Side-chain swaps in a minibinder against Hcp

The starting design is a 66-residue minibinder that lays a strand and a helix against Hcp, the tube protein of the type VI secretion system in Pseudomonadota. Every structure and binding outcome here comes from computation, not experiment.

Target sequence: MQESLPTGSAAAPAADIFLHVKTKRAGKIKGEASSPEHVDDIVVSAWNWGLAAGSAIGSGQATARRSYKHLAIVKRIDSASTSLMSALATNDEVKEARLAMRRAGDGQVDYFAIVLGGARVAAIDLEVDDEGTPVERVQFSFTRVDVEYRRQEGSGQAGASSLFSDEVLPR

Starting design: SNKVILPYTYDPETPEAELSFYGPATASQKHMEKQLELFVLMLQVIGKDEAEVERLFEEFQELARQ

The two are predicted to dock like this:
């Protein structure tokens, strides 16, 4: 399992990562999470996401262009696996995919979330890691994205939120 | 220009900048939370406000040295 973590540390951070997926045809795709506020969500072991940004300065335009990567998550085979395969095979619309990170332990609240809309399951790859464990990598495309980070101050004071939203245009 | 290997990549010397995050990071929980905050702030400005991108990148590099 440590192979699913980012590089180089003797100590892995303790993080709970959950994915809620709702599709047009299937409704909620149920995983095996049992934690409060995330019951039946998909347990995620790792994720990556990003974008490239440039300028379309040619013909006098100064509008920045952004090209978003698919959201990719890594999970174990679970009850959601065949449901996600069905969503891919039938091109089912993912109305919402919400990736959330929470500090370890029940009763904690999410401090980070990526929420996708107008989304689809774009790819599913199954592989066996270096320790012989089957893992799945699932990619989502999307037309809308919202990202939030909520700071938590020391003695429990409410902290500031950092927000980002975008829609992939034009049409 | 030289690229620094962090939980994200950025090269201010090209006409196109790339930002990626890989989670969870190898840092402590508090360290990872700060990296994610910086990631969101970078999302807001990459490709638009080069001075702020440079400031945030320096802040991220300082965090990585801790």

The binder's second strand pairs with a target strand, with Ala17, Leu19, Phe21 and Gly23 making backbone hydrogen bonds to Hcp's Ala53, Leu51, Trp49 and Trp47. Its first helix covers a hydrophobic patch that includes target Trp47, Trp49, Met101, Phe112 and Phe164, with target Arg66, Arg103 and Arg151 nearby. Each design below is made from the running best and compared with it, and swaps always refer to the binder.

1. Variant P15G/Y22F behaves as an improved binder in the prediction. Binder Pro15 only grazes the target, whereas Gly15 makes a backbone hydrogen bond with target Ser55. Proline lacks an amide hydrogen and restricts the backbone, so removing it plausibly lets the strand pairing extend. Binder Phe22 rests on target Asn48 as the tyrosine did. Neither swap is tested alone, and both carry forward.

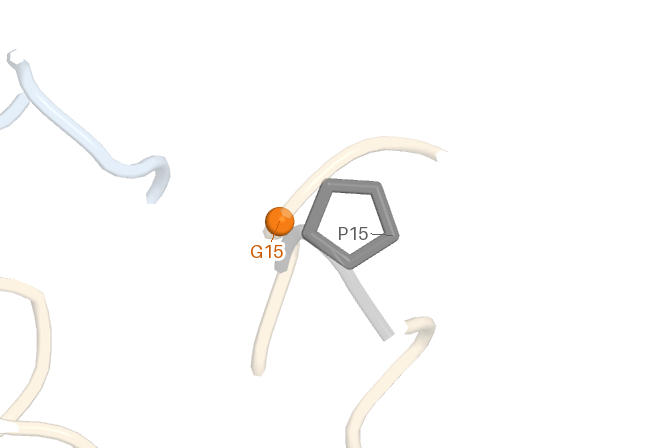
P15G, with the old side chain gray and the new one orange; target residues, blue in close-ups, are too distant to be drawn here. Here and below, any dashes link polar atoms that lie close in one sampled model; a bond that most other predictions lack is treated as absent in the text.

2. With F21L on the binder, predicted affinity falls sharply relative to the running best. Leu21 keeps the strand's contact with target Trp47 and its backbone bond to target Trp49, although binder Gln29 and Leu36 lose their packing against target Tyr111 and Met101, respectively. A broad aromatic ring may fill the space beside the tryptophan better than leucine can. Phe21 stays.

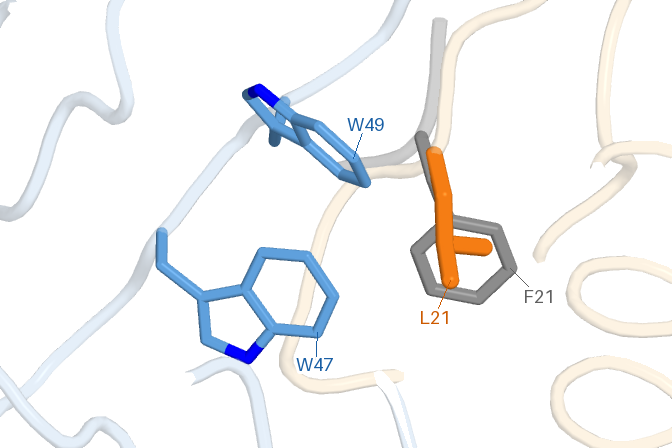
F21L beside target Trp47 and Trp49.

3. What is modeled here is V40H/G47W, and it appears to impair binding severely. On the helix, His40 adds contacts with target Val147 and Tyr149 and a hydrogen bond to Ser162. In the following loop, Trp47 reaches target Leu51, Ala53 and Arg66. However, the pose shifts, and binder Leu43 loses its backbone bond to target Arg66. The added bulk may be unseating the binder, and neither swap is kept.

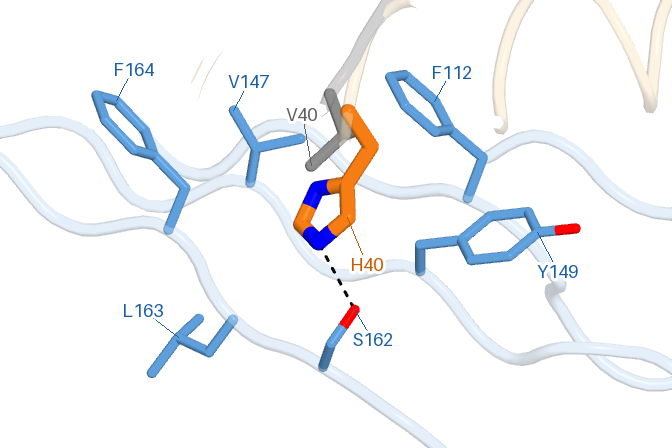
V40H among target Val147, Tyr149, Ser162 and Leu163.

4. If the binder undergoes F22W/V40W, its complex is expected to form about as readily. Trp22 still lies against target Asn48, while Trp40 adds packing with target Val147 and Tyr149 and a hydrogen bond to the Val147 backbone. Binder Ser20 and Gln29 lose their hydrogen bonds to target Lys69 and Tyr111, so gains and losses may cancel. The running best is unchanged.

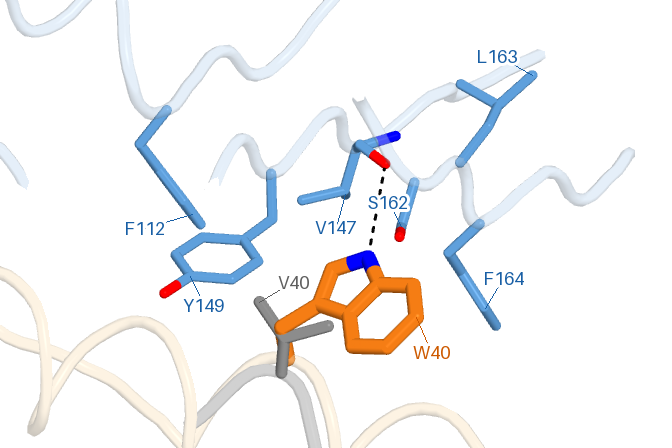
V40W with target Phe112, Val147, Tyr149, Ser162 and Leu163.

5. Variant L43F behaves as a badly compromised binder in the model. On the helix, Leu43 fits among target Trp49, Leu51, Val147 and Phe164. The phenylalanine gives up Val147 and meets target Gly50 and Tyr68, while binder Gly15 loses its bond to target Ser55 and binder Leu19 its packing with target Leu51. The ring seems to disturb the neighboring strand pairing, and Leu43 stays.

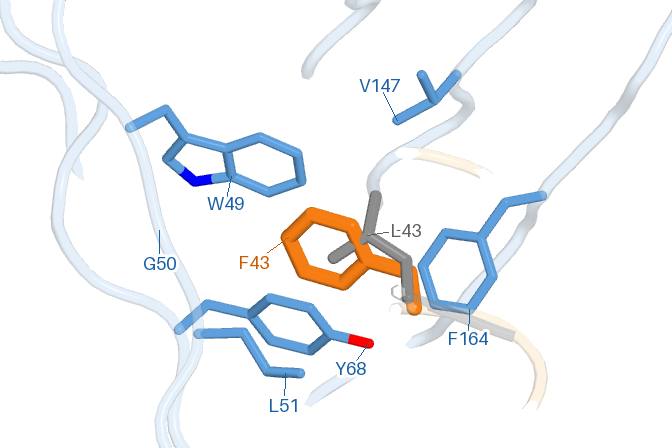
L43F amid target Trp49, Gly50, Leu51, Tyr68, Val147 and Phe164.

6. Put L19F/G47K on the binder, and computed affinity drops far below the running best. The pose shifts, with binder residue 19 pairing with target Trp49 in place of Leu51, which suggests a slipped strand register. Binder Lys47 gains a salt bridge to target Asp166 and contacts with Phe164 and Ser165, but these come with the altered pose, in which binder Leu43 no longer bonds to target Arg66. Both swaps are dropped.

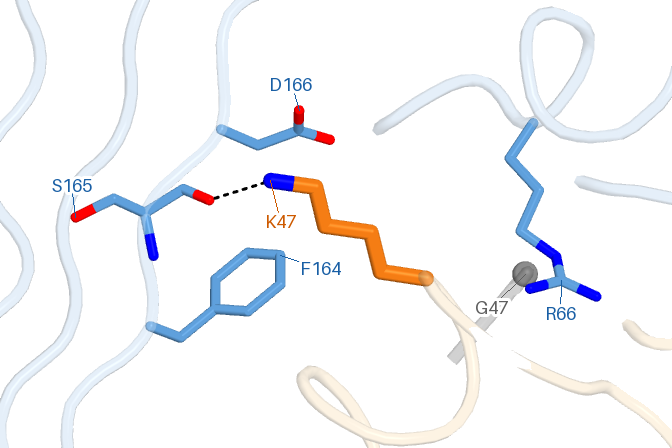
G47K near target Arg66, Phe164, Ser165 and Asp166, with the old binder laid onto the new pose.

7. The next design is A17I/G23F, which is predicted to weaken binding greatly. Both strand positions keep their backbone bonds, and Phe23 adds contacts with target Ala15, Ile17, Trp47 and Met101. Meanwhile, binder Met32 loses target Met101, and binder Val40 loses target Leu163. The ring may compete with the binder's own helix for room, though Ile17 could share the blame. Neither is retained.

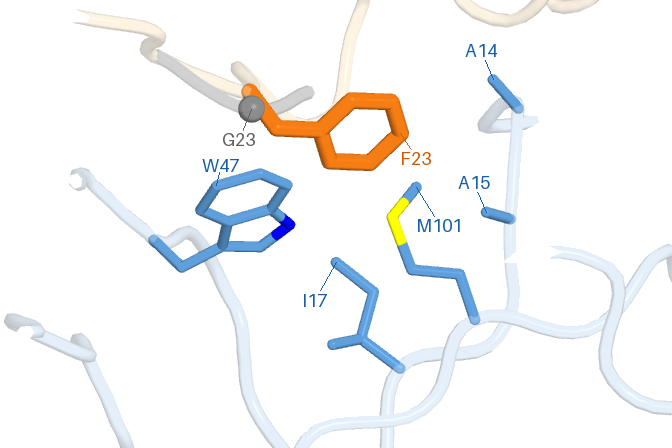
G23F against target Ala14, Ala15, Ile17, Trp47 and Met101.

8. If the binder takes K48I, its complex is predicted to form more readily. Loop residue Lys48 holds a positive charge close to target Arg66, whereas isoleucine is neutral and settles against target Ala64. Relief of repulsion plus a small hydrophobic contact is the likely explanation, even though binder Lys34 now sits near the similarly charged target Arg151. K48I joins the running best.

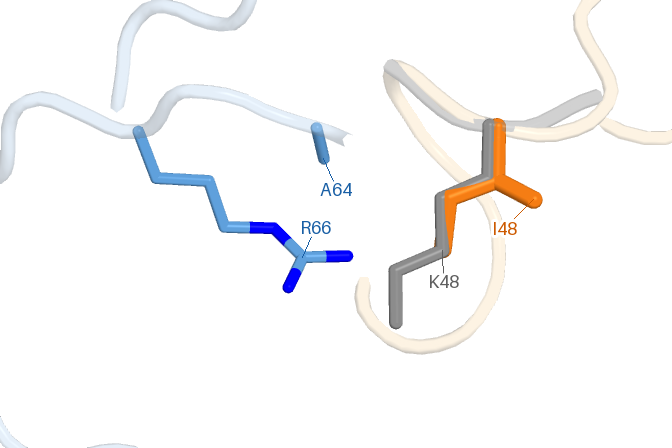
K48I next to target Ala64 and Arg66.

9. Variant F21L, now on the Ile48 background, behaves as a much poorer binder in the prediction. Leucine again preserves the contact with target Trp47 and the backbone bond to Trp49, and this time nothing is lost elsewhere. The contacts do not explain the drop, but seeing it on both backgrounds suggests that the ring itself matters. Phe21 remains.

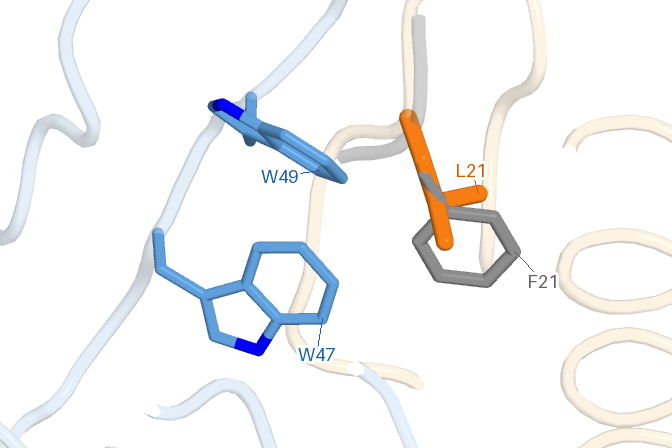
F21L with target residues Trp47 and Trp49.

10. With V40M on the binder, modeled affinity decreases steeply. Val40 sits against target Phe112, Ser162 and Leu163; methionine trades Phe112 for Val147 and Phe164, and binder Gln44 loses its hydrogen bond to the target Leu163 backbone. Size alone is a poor explanation, since tryptophan is tolerated in design 4. Methionine's shape or flexibility may suit this spot less well, and valine is kept.

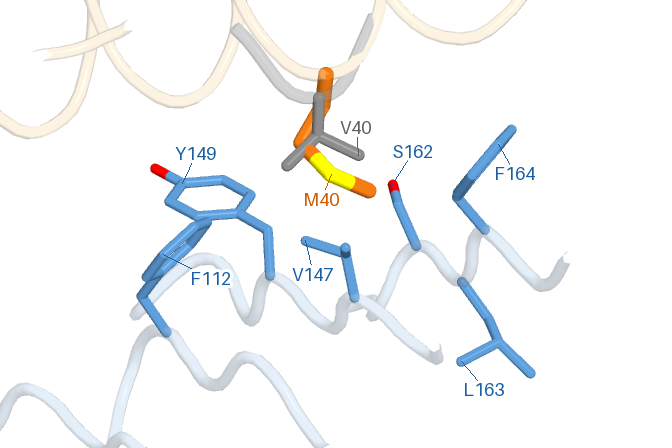
V40M among target Phe112, Val147, Ser162, Leu163 and Phe164.

11. What is modeled in this case is N2R, and it appears to impair binding. This loop position near the binder's N terminus makes no lasting target contact as either asparagine or arginine. The only contact change is added packing between binder Glu33 and target Arg103, so the interface offers no clear reason for the result. The swap is discarded.

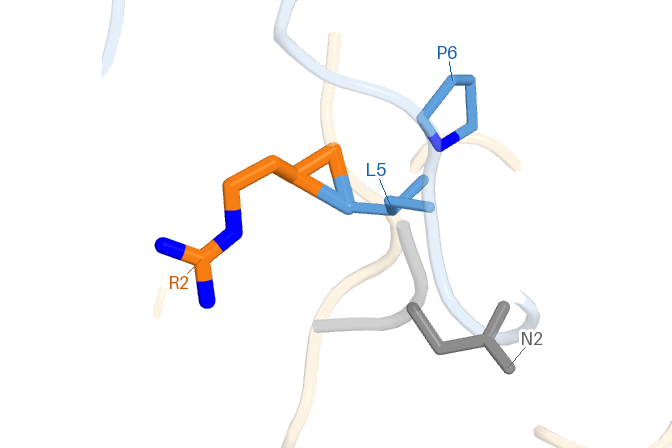
N2R near target Leu5 and Pro6, with the old binder superimposed on the new pose.

12. If the binder undergoes E16D/Q29F, its complex is expected to form less readily. On the strand, Glu16 has a salt bridge to target Arg65 that the shorter aspartate does not make. In the loop before the helix, Gln29 lies against target Arg103 and hydrogen-bonds to Tyr111, while phenylalanine finds no steady partner. The two effects cannot be separated, and neither swap carries forward.

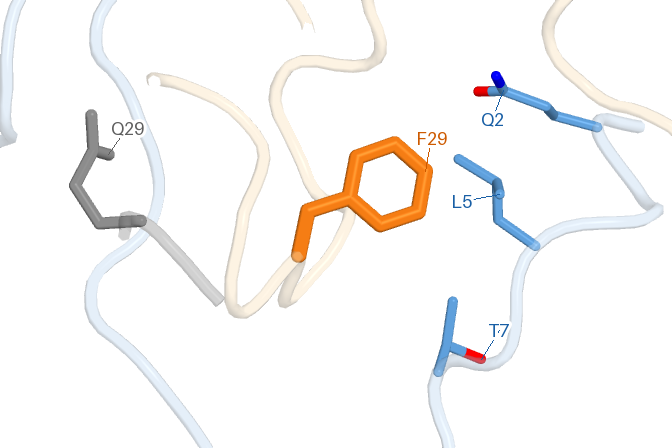
Q29F with target Gln2, Leu5 and Thr7, the old binder overlaid on the new pose.

13. Variant K3W/P24F behaves as a compromised binder in the model. Binder Lys3 only brushes the target's N-terminal stretch, and tryptophan gains no stable contact there. At the strand's end, Pro24 touches target Ile17 and Ala46, but phenylalanine keeps only Ala46. Large hydrophobic side chains generally pay off when buried, and neither seems to find a pocket. The running best stands.

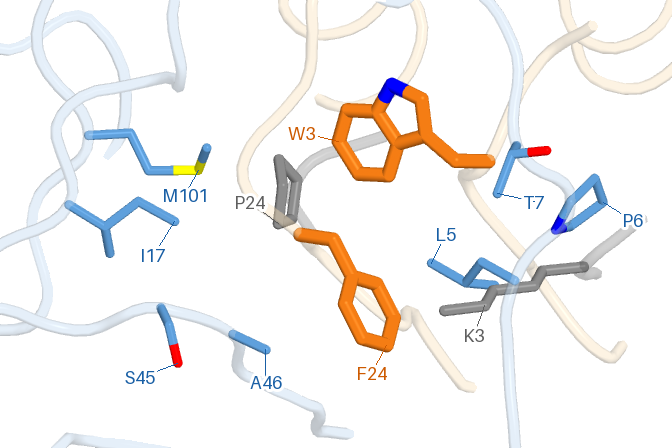
P24F and K3W with target Leu5, Pro6, Thr7, Ile17, Ser45 and Ala46.

14. With F22W/V40M on the binder, predicted affinity is far lower than for the running best. Trp22 keeps target Asn48 and exchanges Ser4 for Met1, Leu5 and Pro6. Binder Met40 again leaves target Phe112, this time reaching Val147 and Tyr149. Given design 10, methionine is the likelier culprit, and the contacts with the target's N terminus do not rescue it. Both swaps are set aside.

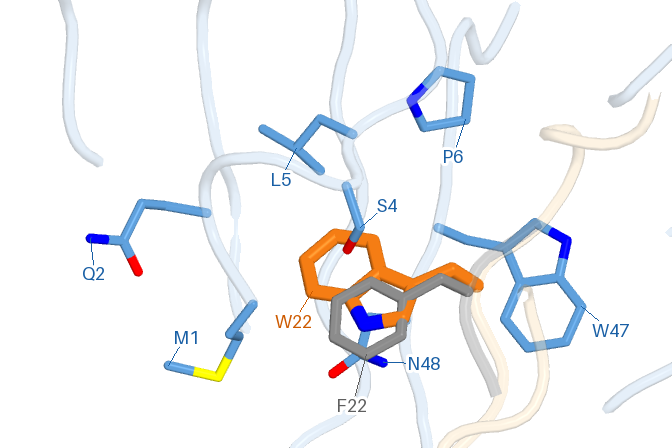
F22W alongside target Met1, Ser4, Leu5, Pro6 and Asn48.

15. Here the modeled design is K3N/E37D, and it appears to damage binding heavily. Asn3 has no steady target partner. On the helix, Asp37 retains the contact with target Tyr149 and the salt bridge to Arg151, even adding a hydrogen bond to Ser162. Binder Leu36 loses target Met101, however, so the shorter acid may reach its partners at some cost to helix packing. E37D is not tested alone, and neither swap is kept.

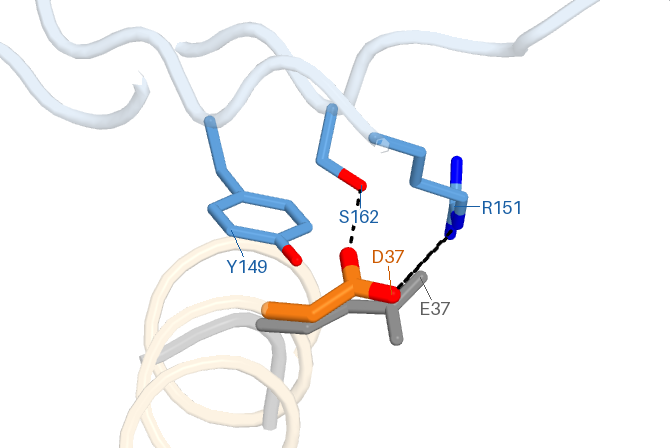
E37D beside target Tyr149, Arg151 and Ser162.

16. Give the binder E16D/V40I, and its complex is predicted to form much less readily. Asp16 again lacks the salt bridge to target Arg65. Binder Ile40 picks up target Val147 and Tyr149 but loses Phe112 and Leu163, while binder Leu36 and Leu43 lose target Met101 and Val147, respectively. Even an extra methylene may change how the helix sits, though Asp16 could contribute. The running best holds.

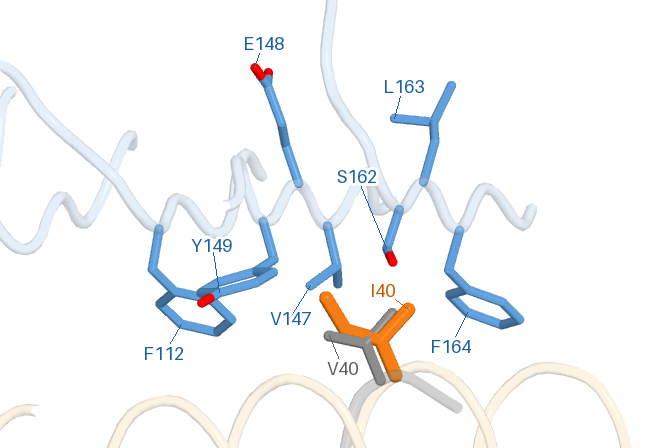
V40I among target Phe112, Val147, Tyr149, Ser162 and Leu163.

17. Variant E16L/G23V behaves as a stronger binder in the prediction. Val23 keeps the backbone bond to target Trp47 and adds side-chain packing with Trp47 and Met101, and binder Gln29 gains target Ala14 and Ala15. Binder Leu16 hardly touches Hcp, so the salt bridge to target Arg65 is dispensable in this combination. Valine favors strands and plausibly fills a gap left by glycine, but the credit belongs to the pair. Both carry forward.

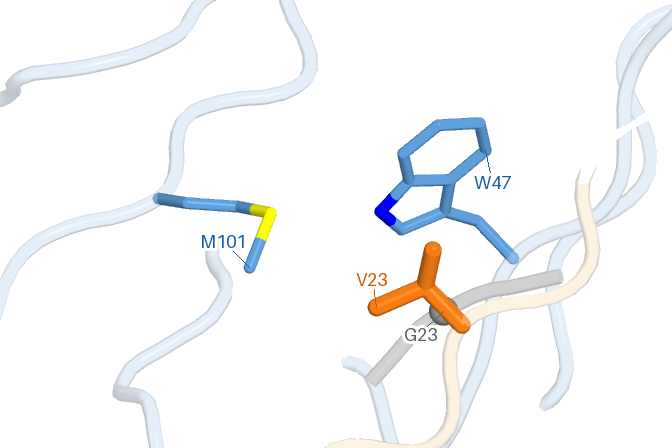
G23V against target Trp47 and Met101.

18. With L36M on the binder, computed affinity roughly matches the running best. Methionine lies against the same target residues as leucine: Trp47, Met101, Tyr111 and Phe112. Binder Phe39 and Val40 also gain contact with target Phe112, without a clear benefit. This helix position seems to accept either hydrophobic side chain of similar volume, and Leu36 stays.

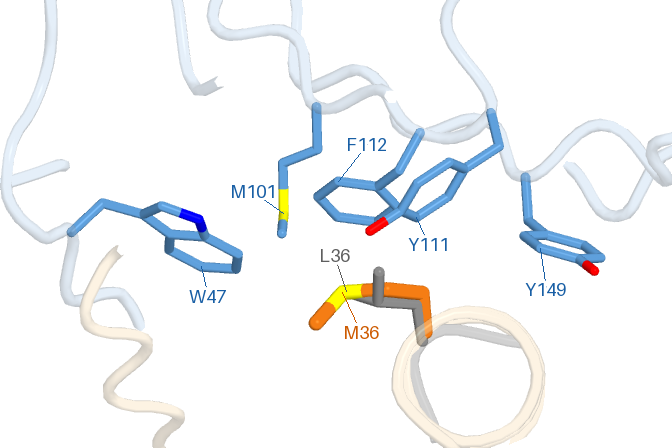
L36M amid target Trp47, Met101, Tyr111, Phe112 and Tyr149.

19. What is modeled now is P24Y/E37F, and it appears to weaken binding. Tyr24 rests on target Ala46, which binder Phe22 stops touching. Binder Phe37 keeps target Tyr149 and adds Leu163, but cannot make glutamate's salt bridge to target Arg151. Losing that charge pair is a reasonable explanation, although replacing the proline may also matter. Neither swap is adopted.

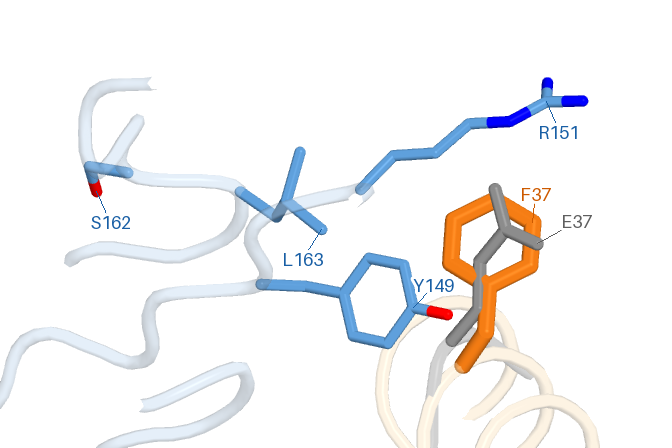
E37F near target Tyr149, Arg151, Ser162 and Leu163.

The best overall is design 17, which carries P15G/E16L/Y22F/G23V/K48I. It is predicted to bind far better than the start, and its interface is modeled with confidence.

Final design: SNKVILPYTYDPETGLAELSFFVPATASQKHMEKQLELFVLMLQVIGIDEAEVERLFEEFQELARQ

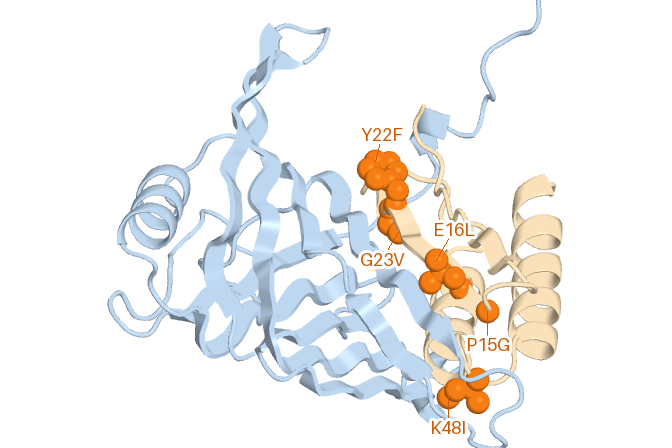
The whole final complex, with the target pale blue, the binder pale orange and the side chains that differ from the start as orange spheres.

For this target, the predictions favor a binder strand paired along Hcp from Trp47 to Ser55, through binder positions 15, 17, 19, 21 and 23. Phenylalanine is strongly preferred to leucine at 21. Glycine at 15 and a compact valine at 23 belong to improved designs, while phenylalanine at 19 or 23 belongs to much poorer ones, though each of these comes with a second swap.

On the binder's helix, the predictions favor leucine or methionine at 36, valine at 40 and leucine at 43 over the hydrophobic patch, with Glu33 and Glu37 facing target Arg103 and Arg151. Tryptophan at 40 is tolerated alongside F22W. At binder position 48, near target Arg66, neutral isoleucine fares better than lysine.

The clearest things to avoid in the binder are Leu21, Met40 and Phe43, followed by Arg2. Designs that replace Pro24, Glu37 or Gly47 also fare worse, with less certain blame. Across the series, added contacts are a poor guide to predicted binding when they come with a shifted pose or disturbed strand pairing and helix packing.